Let's begin with an aspartate. It sits on a helix of our target, a hemerythrin-like domain-containing protein from Pseudomonadota, with a hydrophobic patch to one side and several glutamates nearby. Facing it is our binder, a nanobody of 115 residues.

Here is the target: MQKFHLAWDESRHSLGIPSLDRQHRGMMDLVNELAEAVAHGCSYEQAHQQMEKILDFVADHFADEEALMRKHDFPGLKQHAAEHEKLLREAATLMETYDAGHADRALLITAFLTDCVENHILHEDRVVSQYFREQGIKAD

And here is the starting nanobody: QVQLQESGGGLVQAGGSLRLSCAVSGISVSLVRVYWYRQAPGKQRELVAIIVTNGQTLYADSAKGRFTISRDNTKNTVYLQMDNLKPEDTAVYYCNAARLGDHYWGQGTQVTVSS

Here is the predicted structure of the unmutated complex.
């Protein structure tokens, strides 16, 4: 039996920015719901609806991050926004190719969303929070 | 810059085992999501297994209980341990690594399971 679960670990995942931390936890929860549904053989419609919900949340989250970076003149804003755009484009491609005849697509999307949420936090968003700390910026 | 090289394929009798390797260069294997795919003659490429950057794994139904994907960060390599092999497992096996929307493919390694 596959056990796929994102667990929030304050020491690894917290950026010290409460609004972003709440959004990241929320995205992890949504991905876990999808992973559980897929593992238990949910319908195509249930999986598709959950995927759309996650992607809307991610898009809103990326927009909020970019707004925060712009407000505080983060020098890496253009590069960070380009990474967000690539992730959203890959997500759109995966959603367009998801259809009931390709059961393995749900696994691909689950794996992609896991990395999109967790790896992005650990390797990209941490750079932003470090900059804010070094500049004495209290975001939120 | 990022390159993947599969190895470990070969001819094996049904019921046997093989361990495939996907050696990664140009990036730390801990920073990429890695897939194993296979393609049998005349068939479409199909997913076998995934290892996500956090180390968690996912398996296609055809692989569950027989195949194990794993990662060795010190050797920068991903493995596919294949046990209890069947003739229908005969295929070219490919690894694929993904980061930030980019995908990198190896050239594939042939696995042939004789009855």
């Amino acid at each position: 039996m596959q056990k796929f679960h994102l667990a929030w670990d304050e020491s690894r995942h917290s950026l010290g920015i409460p609004s972003l931390d709440r959004q990241h936890r929320g995205m992890m929860d949504l991905v876990n719901e999808l992973a559980e549904a897929v593992a238990h053989g949910c319908s195509y419609e249930q999986a598709h609806q959950q995927m759309e919900k996650i992607l809307d949340f991610v898009a809103d989250h990326f927009a909020d991050e970019e707004a925060l970076m712009r407000k505080h003149d983060f020098p890496g804003l253009k590069q960070h926004a380009a990474e967000h755009e690539k992730l959203l484009r890959e997500a759109a491609t995966l959603m367009e190719t998801y259809d009931a005849g390709h059961a393995d697509r749900a696994l691909l999307i689950t794996a992609f969303l896991t990395d999109c949420v967790e790896n992005h936090i650990l390797h990209e968003d941490r750079v932003v929070s470090q900059y804010f700390r070094e500049q004495g910026i209290k975001a939120d | 810059q990022v390159q993947l090289q599969e190895s470990g394929g070969g001819l094996v009798q049904a019921g046997g085992s093989l361990r495939l390797s996907c050696a990664v260069s140009g990036i730390s294997v801990s920073l990429v999501r890695v897939y194993w795919y296979r393609q049998a003659p005349g068939k479409q490429r199909e997913l076998v297994a995934i290892i996500v950057t956090n180390g968690q794994t996912l398996y296609a139904d055809s692989a569950k209980g027989r195949f194990t994907i794993s990662r060795d960060n010190t050797k920068n390599t991903v493995y596919l341990q294949m046990d209890n092999l069947k003739p229908e497992d005969t295929a070219v096996y490919y690894c694929n690594a993904a980061r930030l929307g980019d995908h990198y493919w190896g050239q594939g390694t042939q696995v042939t399971v004789s009855s």

Nothing here comes from an experiment: the structures and binding outcomes are all predictions. Numbering runs sequentially along each chain, with no antibody scheme applied.

Our aspartate is D115, and at the start it meets the binder's R33 in CDR1 and T53 in CDR2. The target's hydrophobic patch, including F4, L107, L108 and A111, lies under CDR2 and nearby framework, while CDR3 reaches toward target K86 and E90. Each trial builds on the best design so far.

## Trial 1: L31M, I50V, D102E

Predicted binding strength for the L31M, I50V and D102E variant is far lower than for the starting design. Beforehand, binder L31 rests on target H123, I50 covers target L107, L108 and A111, and D102 forms a salt bridge with target K86. Afterward, the nanobody cannot be placed reliably. Each mutation looks conservative, and we can't tell which does the damage.

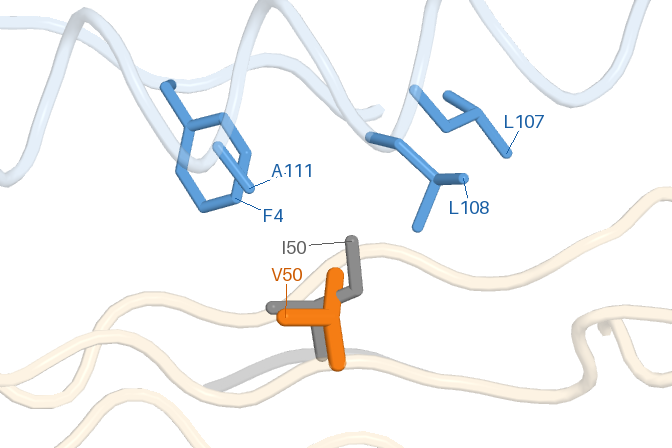
I50V is shown with the old side chain in gray, the new one in orange, and target F4, L107, L108 and A111 in blue. In every panel, a dashed line is a polar contact in that particular model; the text goes by what most predictions agree on, which may be fewer bonds.

## Trial 2: L58A

What L58A produces, in the prediction, is essentially unaltered binding. This CDR2 leucine lies against target Q2, F4, L107 and A111, whereas alanine reaches only F4. Binder V52 also lets go of target T114. Apparently the leucine's contacts bring little net benefit, but a tie leaves the starting design in place.

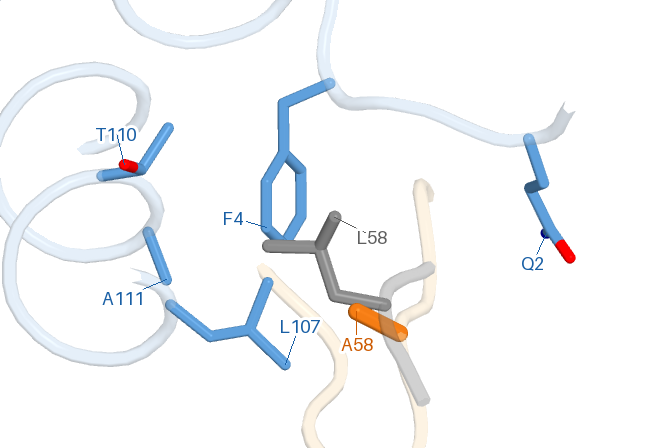
L58A is shown with target Q2, F4, L107, T110 and A111.

## Trial 3: L58G

By the model's reckoning, the L58G variant is a stronger binder than the best design so far. Glycine only grazes target F4 and L107. Binder V52 gains target D115 and loses T114, binder R33 leaves target A111, and binder R99 gives up its salt bridge to target E124.

These contacts don't explain a gain. Since alanine merely ties, perhaps glycine's backbone freedom lets CDR2 settle more comfortably. We carry L58G forward.

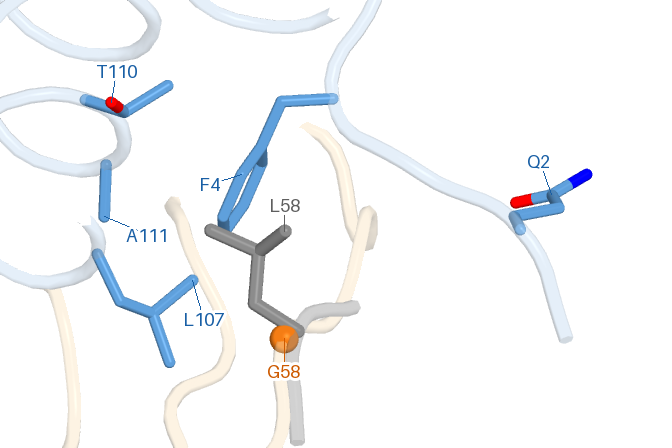
L58G is shown with target Q2, F4, L107, T110 and A111.

## Trial 4: V52I, R99M, G101R

Now we look at V52I, R99M and G101R together, and the predicted call is greatly enhanced binding. In CDR2, isoleucine keeps valine's contacts with target F4, A111 and D115 and adds T114. In CDR3, position 99 has no lasting contact before or after. R101 replaces a backbone hydrogen bond to target E90 with packing and a salt bridge, though it approaches the target's positive R89.

Meanwhile binder L100 settles onto target K86 and F112, and binder R33 and H103 lose their bonds to E90. Fuller packing at 52 may help, but this trial can't apportion credit. All three mutations go forward.

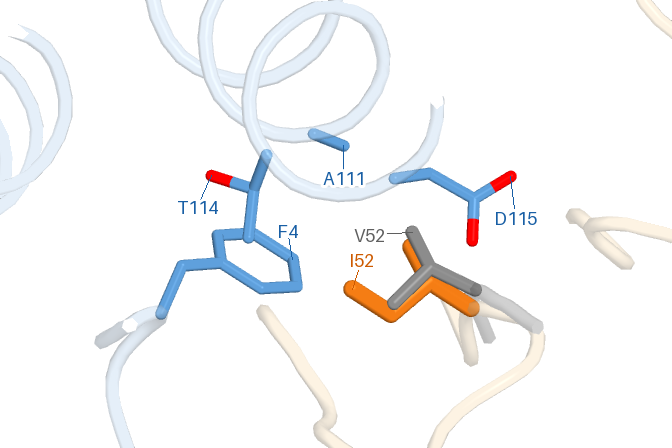
V52I is shown with target F4, A111, T114 and D115.

## Trial 5: I52R, Y59E, R101Q

In silico, combining I52R, Y59E and R101Q should sharply lower affinity for the target. No dependable complex emerges, so we can only reason from the old contacts. A long, charged arginine may fit poorly where isoleucine meets target F4 and A111. But we also put an acid near target L107 and remove a salt bridge to target E90, so the cause stays open.

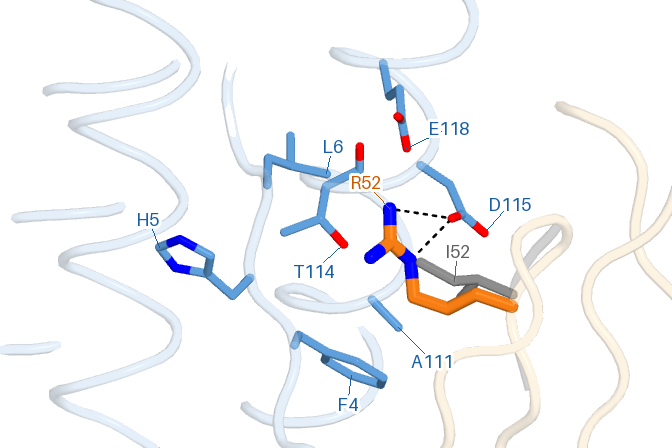
I52R is shown with target residues including F4, A111, T114 and D115.

## Trial 6: Y59F

Against the best design so far, the Y59F variant roughly ties on predicted affinity. Either ring at this CDR2 position just brushes target L107, so the hydroxyl seems dispensable. Binder T57 loses a hydrogen bond to target Q2, and binder L100 slips off target F112, without evident cost. We keep tyrosine.

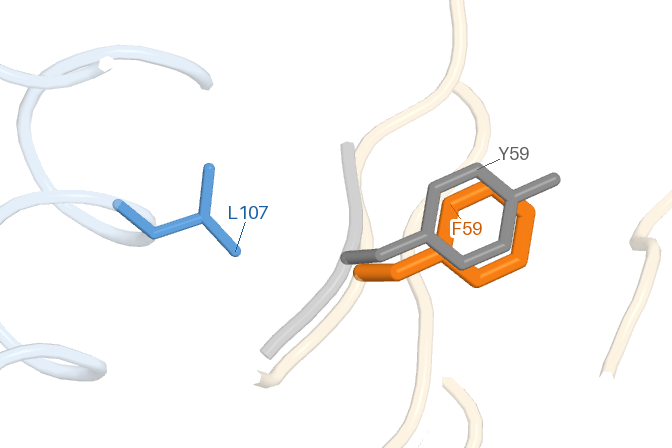
Y59F is shown with target L107.

## Trial 7: V32L

Computed binding strength for the V32L variant seems level with the best design so far. Neither side chain at this CDR1 position holds a contact with the target. Over in CDR3, R101 picks up target E83 and K86 while L100 releases target K86 and F112. Those shifts may cancel, and valine stays.

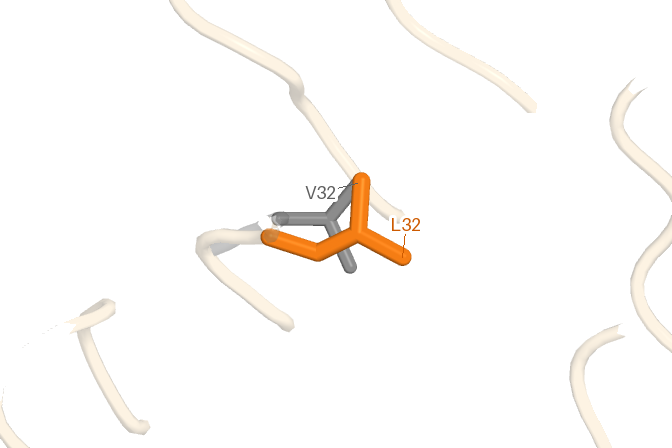
V32L is shown with no target residue close enough to be drawn.

## Trial 8: L100N

What L100N is expected to produce is much the same binding. The CDR3 leucine nestles against target K86, L87 and F112, while asparagine only skims target E90. You might expect a penalty for losing that packing, and the contacts don't tell us why none appears. Leucine remains.

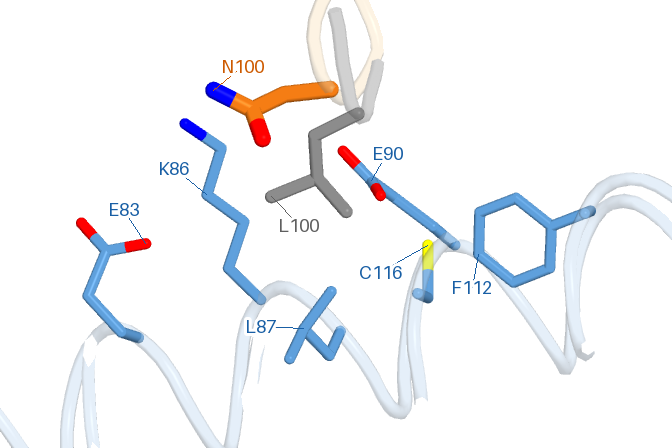
L100N is shown with target residues including K86, L87, E90 and F112.

## Trial 9: R33Y, N54Y, L100A

By the model's reckoning, the variant with R33Y, N54Y and L100A is a far weaker binder than the best design so far. It has no trustworthy docked position. We have removed R33's salt bridge to target D115, replaced the asparagine that hydrogen-bonds to target E118, and shortened L100. Given the tolerance for L100N, I suspect the bulky tyrosines, though neither is tested alone.

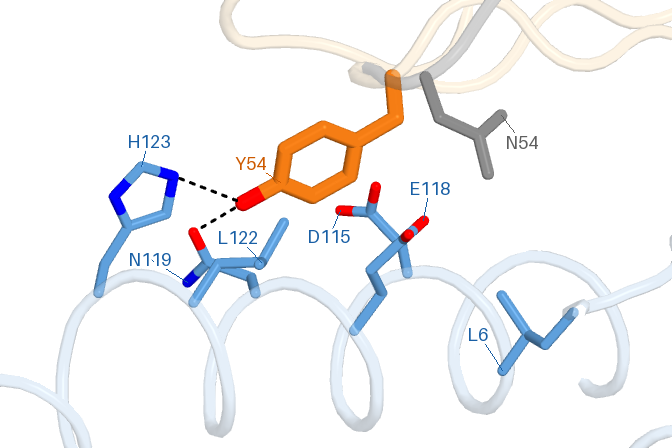
N54Y is shown with target residues including D115, E118 and N119.

## Trial 10: N54D

Next we look at N54D, and the prediction is greatly reduced binding. The CDR2 asparagine hydrogen-bonds to target E118. Aspartate loses that bond and makes only glancing contact with target D115, while binder L100 comes off target F112.

Notice that the side chain's shape hardly changes. An amide that can donate a hydrogen bond becomes a negative charge near two target acids, so repulsion probably compounds the lost bond. We keep asparagine.

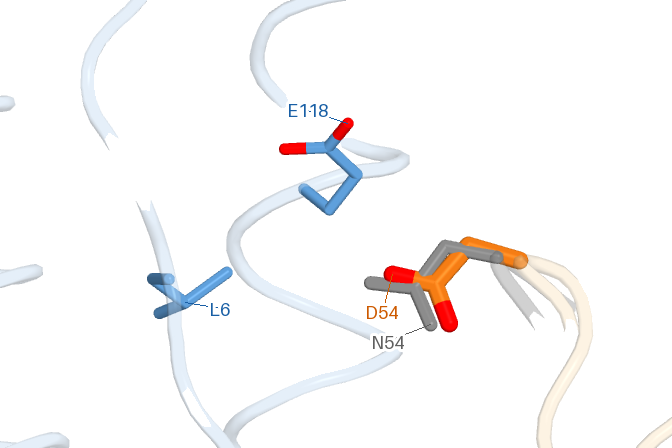
N54D is shown with target L6 and E118.

## Trial 11: R33K

In silico, R33K should lower affinity for the target. Lysine preserves the salt bridge and packing with target D115, but loses arginine's contact with target F112. Charge alone therefore seems insufficient. Arginine's longer side chain, with its flat guanidinium group, may serve the acid and the aromatic ring at once, and it stays.

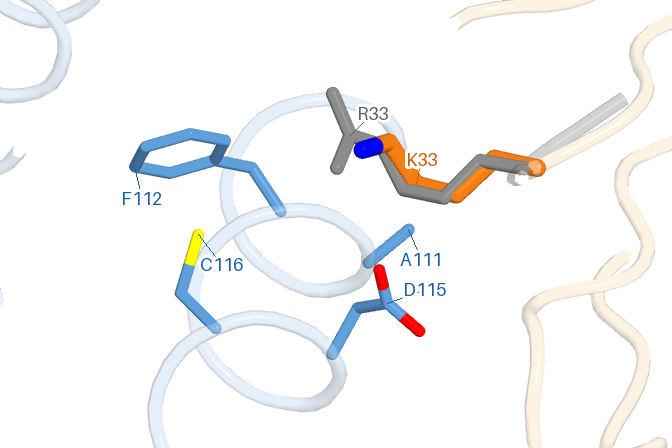
R33K is shown with target A111, F112, D115 and C116.

## Trial 12: R101N

Against the best design so far, the R101N variant comes out about even on modelled affinity. Asparagine still leans on target E90, but both the salt bridge and the like-charge encounter with target R89 disappear. Plausibly, arginine's attraction and repulsion offset each other. The mutation isn't adopted.

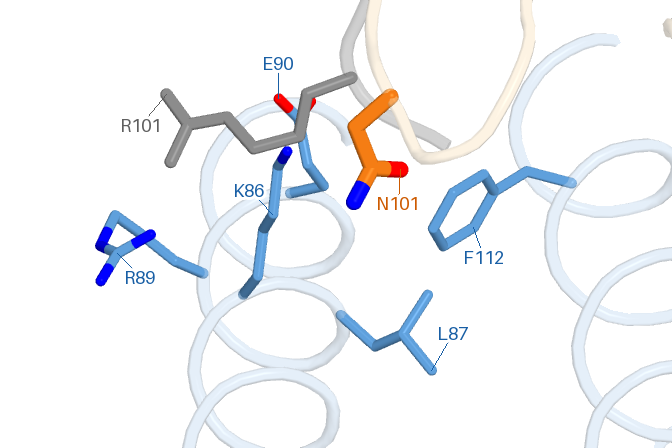
R101N is shown with target K86, L87, R89, E90 and F112.

## Trial 13: R101G

Predicted binding strength for the R101G variant is higher than for the best design so far. Returning to glycine restores the backbone hydrogen bond to target E90 and removes the charge beside target R89, although binder T57 loses its bond to target Q2. Asparagine also removes that charge and only ties, so the backbone interaction is the likelier explanation.

We carry glycine forward. This also tells us that the gain in trial 4 belongs to V52I, R99M or both.

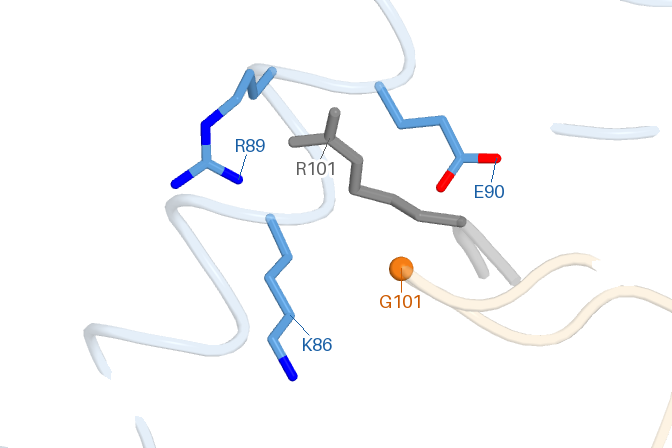
R101G is shown with target K86, R89 and E90.

## Trial 14: I52H, G58W, L100S

What I52H, G58W and L100S produce together is far weaker predicted binding. The model finds no convincing arrangement for the pair of proteins. Histidine brings a polar ring toward target F4 and A111, tryptophan adds bulk near target Q2, F4 and L107, and serine removes leucine's hydrophobic surface. Crowding in CDR2 is a reasonable guess, but nothing isolates it. We take none of them.

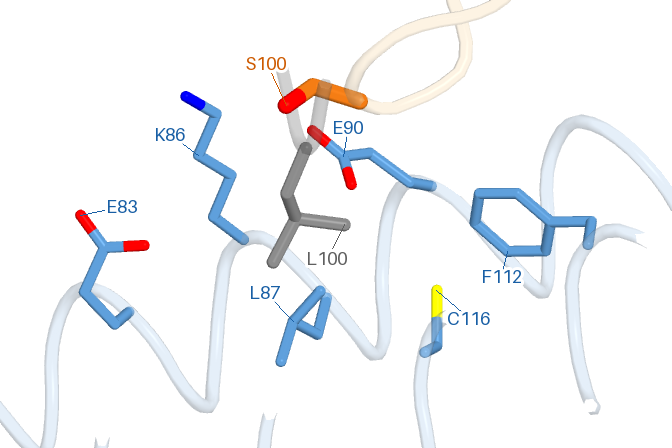
L100S is shown with target residues including K86, L87 and F112.

## Trial 15: R33Q, N54T, Y59F

As the model sees it, the variant with R33Q, N54T and Y59F is a weaker binder than the best design so far. Here R33 forms salt bridges with target E90 and D115 and lies against F112; glutamine manages only a hydrogen bond and packing with D115. Threonine at 54 touches target E118 without asparagine's hydrogen bond, and position 59 stays peripheral. Since Y59F alone ties in trial 6, the lost polar interactions probably explain the drop.

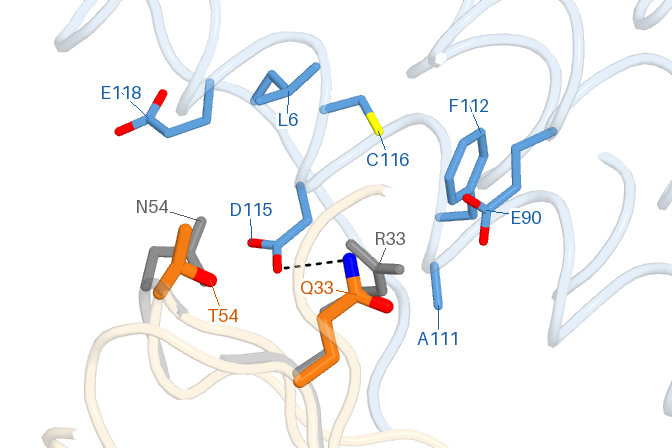
R33Q and N54T are shown with target residues including E90, F112, D115 and E118.

## Trial 16: T57R

We turn to T57R, and the predicted call is no real change in binding. This CDR2 threonine has only faint contact with target Q2 and F4, and arginine adds an equally faint touch on target K3. The longer side chain apparently finds no useful partner, so threonine stays.

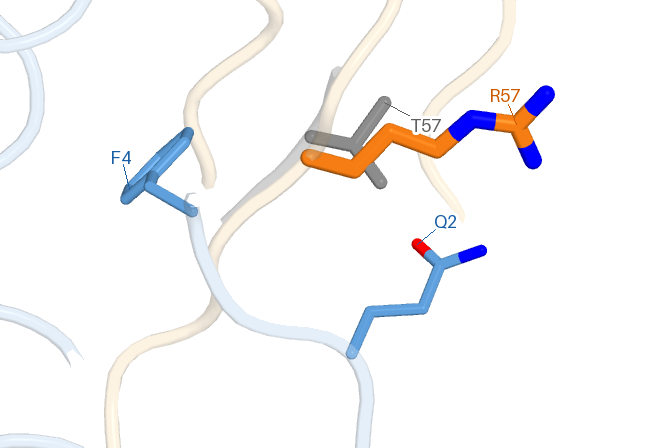
T57R is shown with target Q2 and F4.

## What this target wants

The best design overall comes from trial 13. It carries V52I, L58G and R99M, and is predicted to bind far better than the start.

Here is its sequence: QVQLQESGGGLVQAGGSLRLSCAVSGISVSLVRVYWYRQAPGKQRELVAIIITNGQTGYADSAKGRFTISRDNTKNTVYLQMDNLKPEDTAVYYCNAAMLGDHYWGQGTQVTVSS

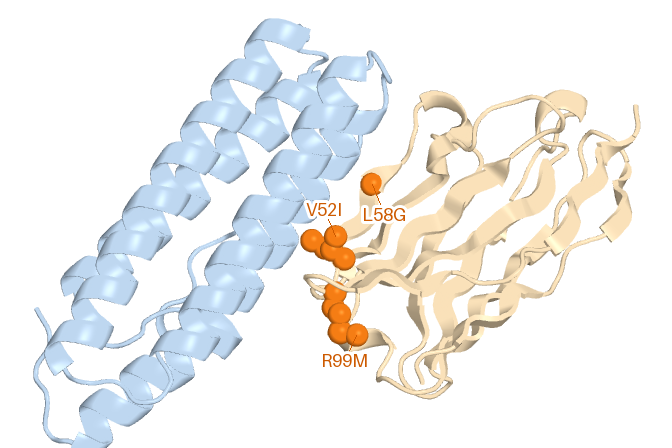
The whole final complex is shown with the target in pale blue, the binder in pale orange, and the side chains that differ from the start as orange spheres.

So we come back to target D115 and its acidic neighbours. The predictions favor a binder with arginine at 33, pairing with target D115 and E90 while resting on F112, and asparagine at 54, hydrogen-bonding to target E118. Single mutations support both choices. Binder T53 bonds to target D115 and N119, though it is never varied.

Over the hydrophobic patch, the favored design has isoleucine at 52, whose benefit is never separated from that of methionine at 99. Binder Y35, L47 and I50 supply more packing there, while Q56 and H103 add hydrogen bonds to target H5 and E90, respectively. None of these is tested alone.

At binder positions 58 and 101, the predictions favor glycine over the larger residues tried, so more contact need not mean a better design. Positions 32, 57, 59 and 100 each tolerate the one substitution tried singly. What the predictions advise against is an acid at 54, a substitute for arginine at 33 and, less certainly, a bulky polar or charged side chain at 52.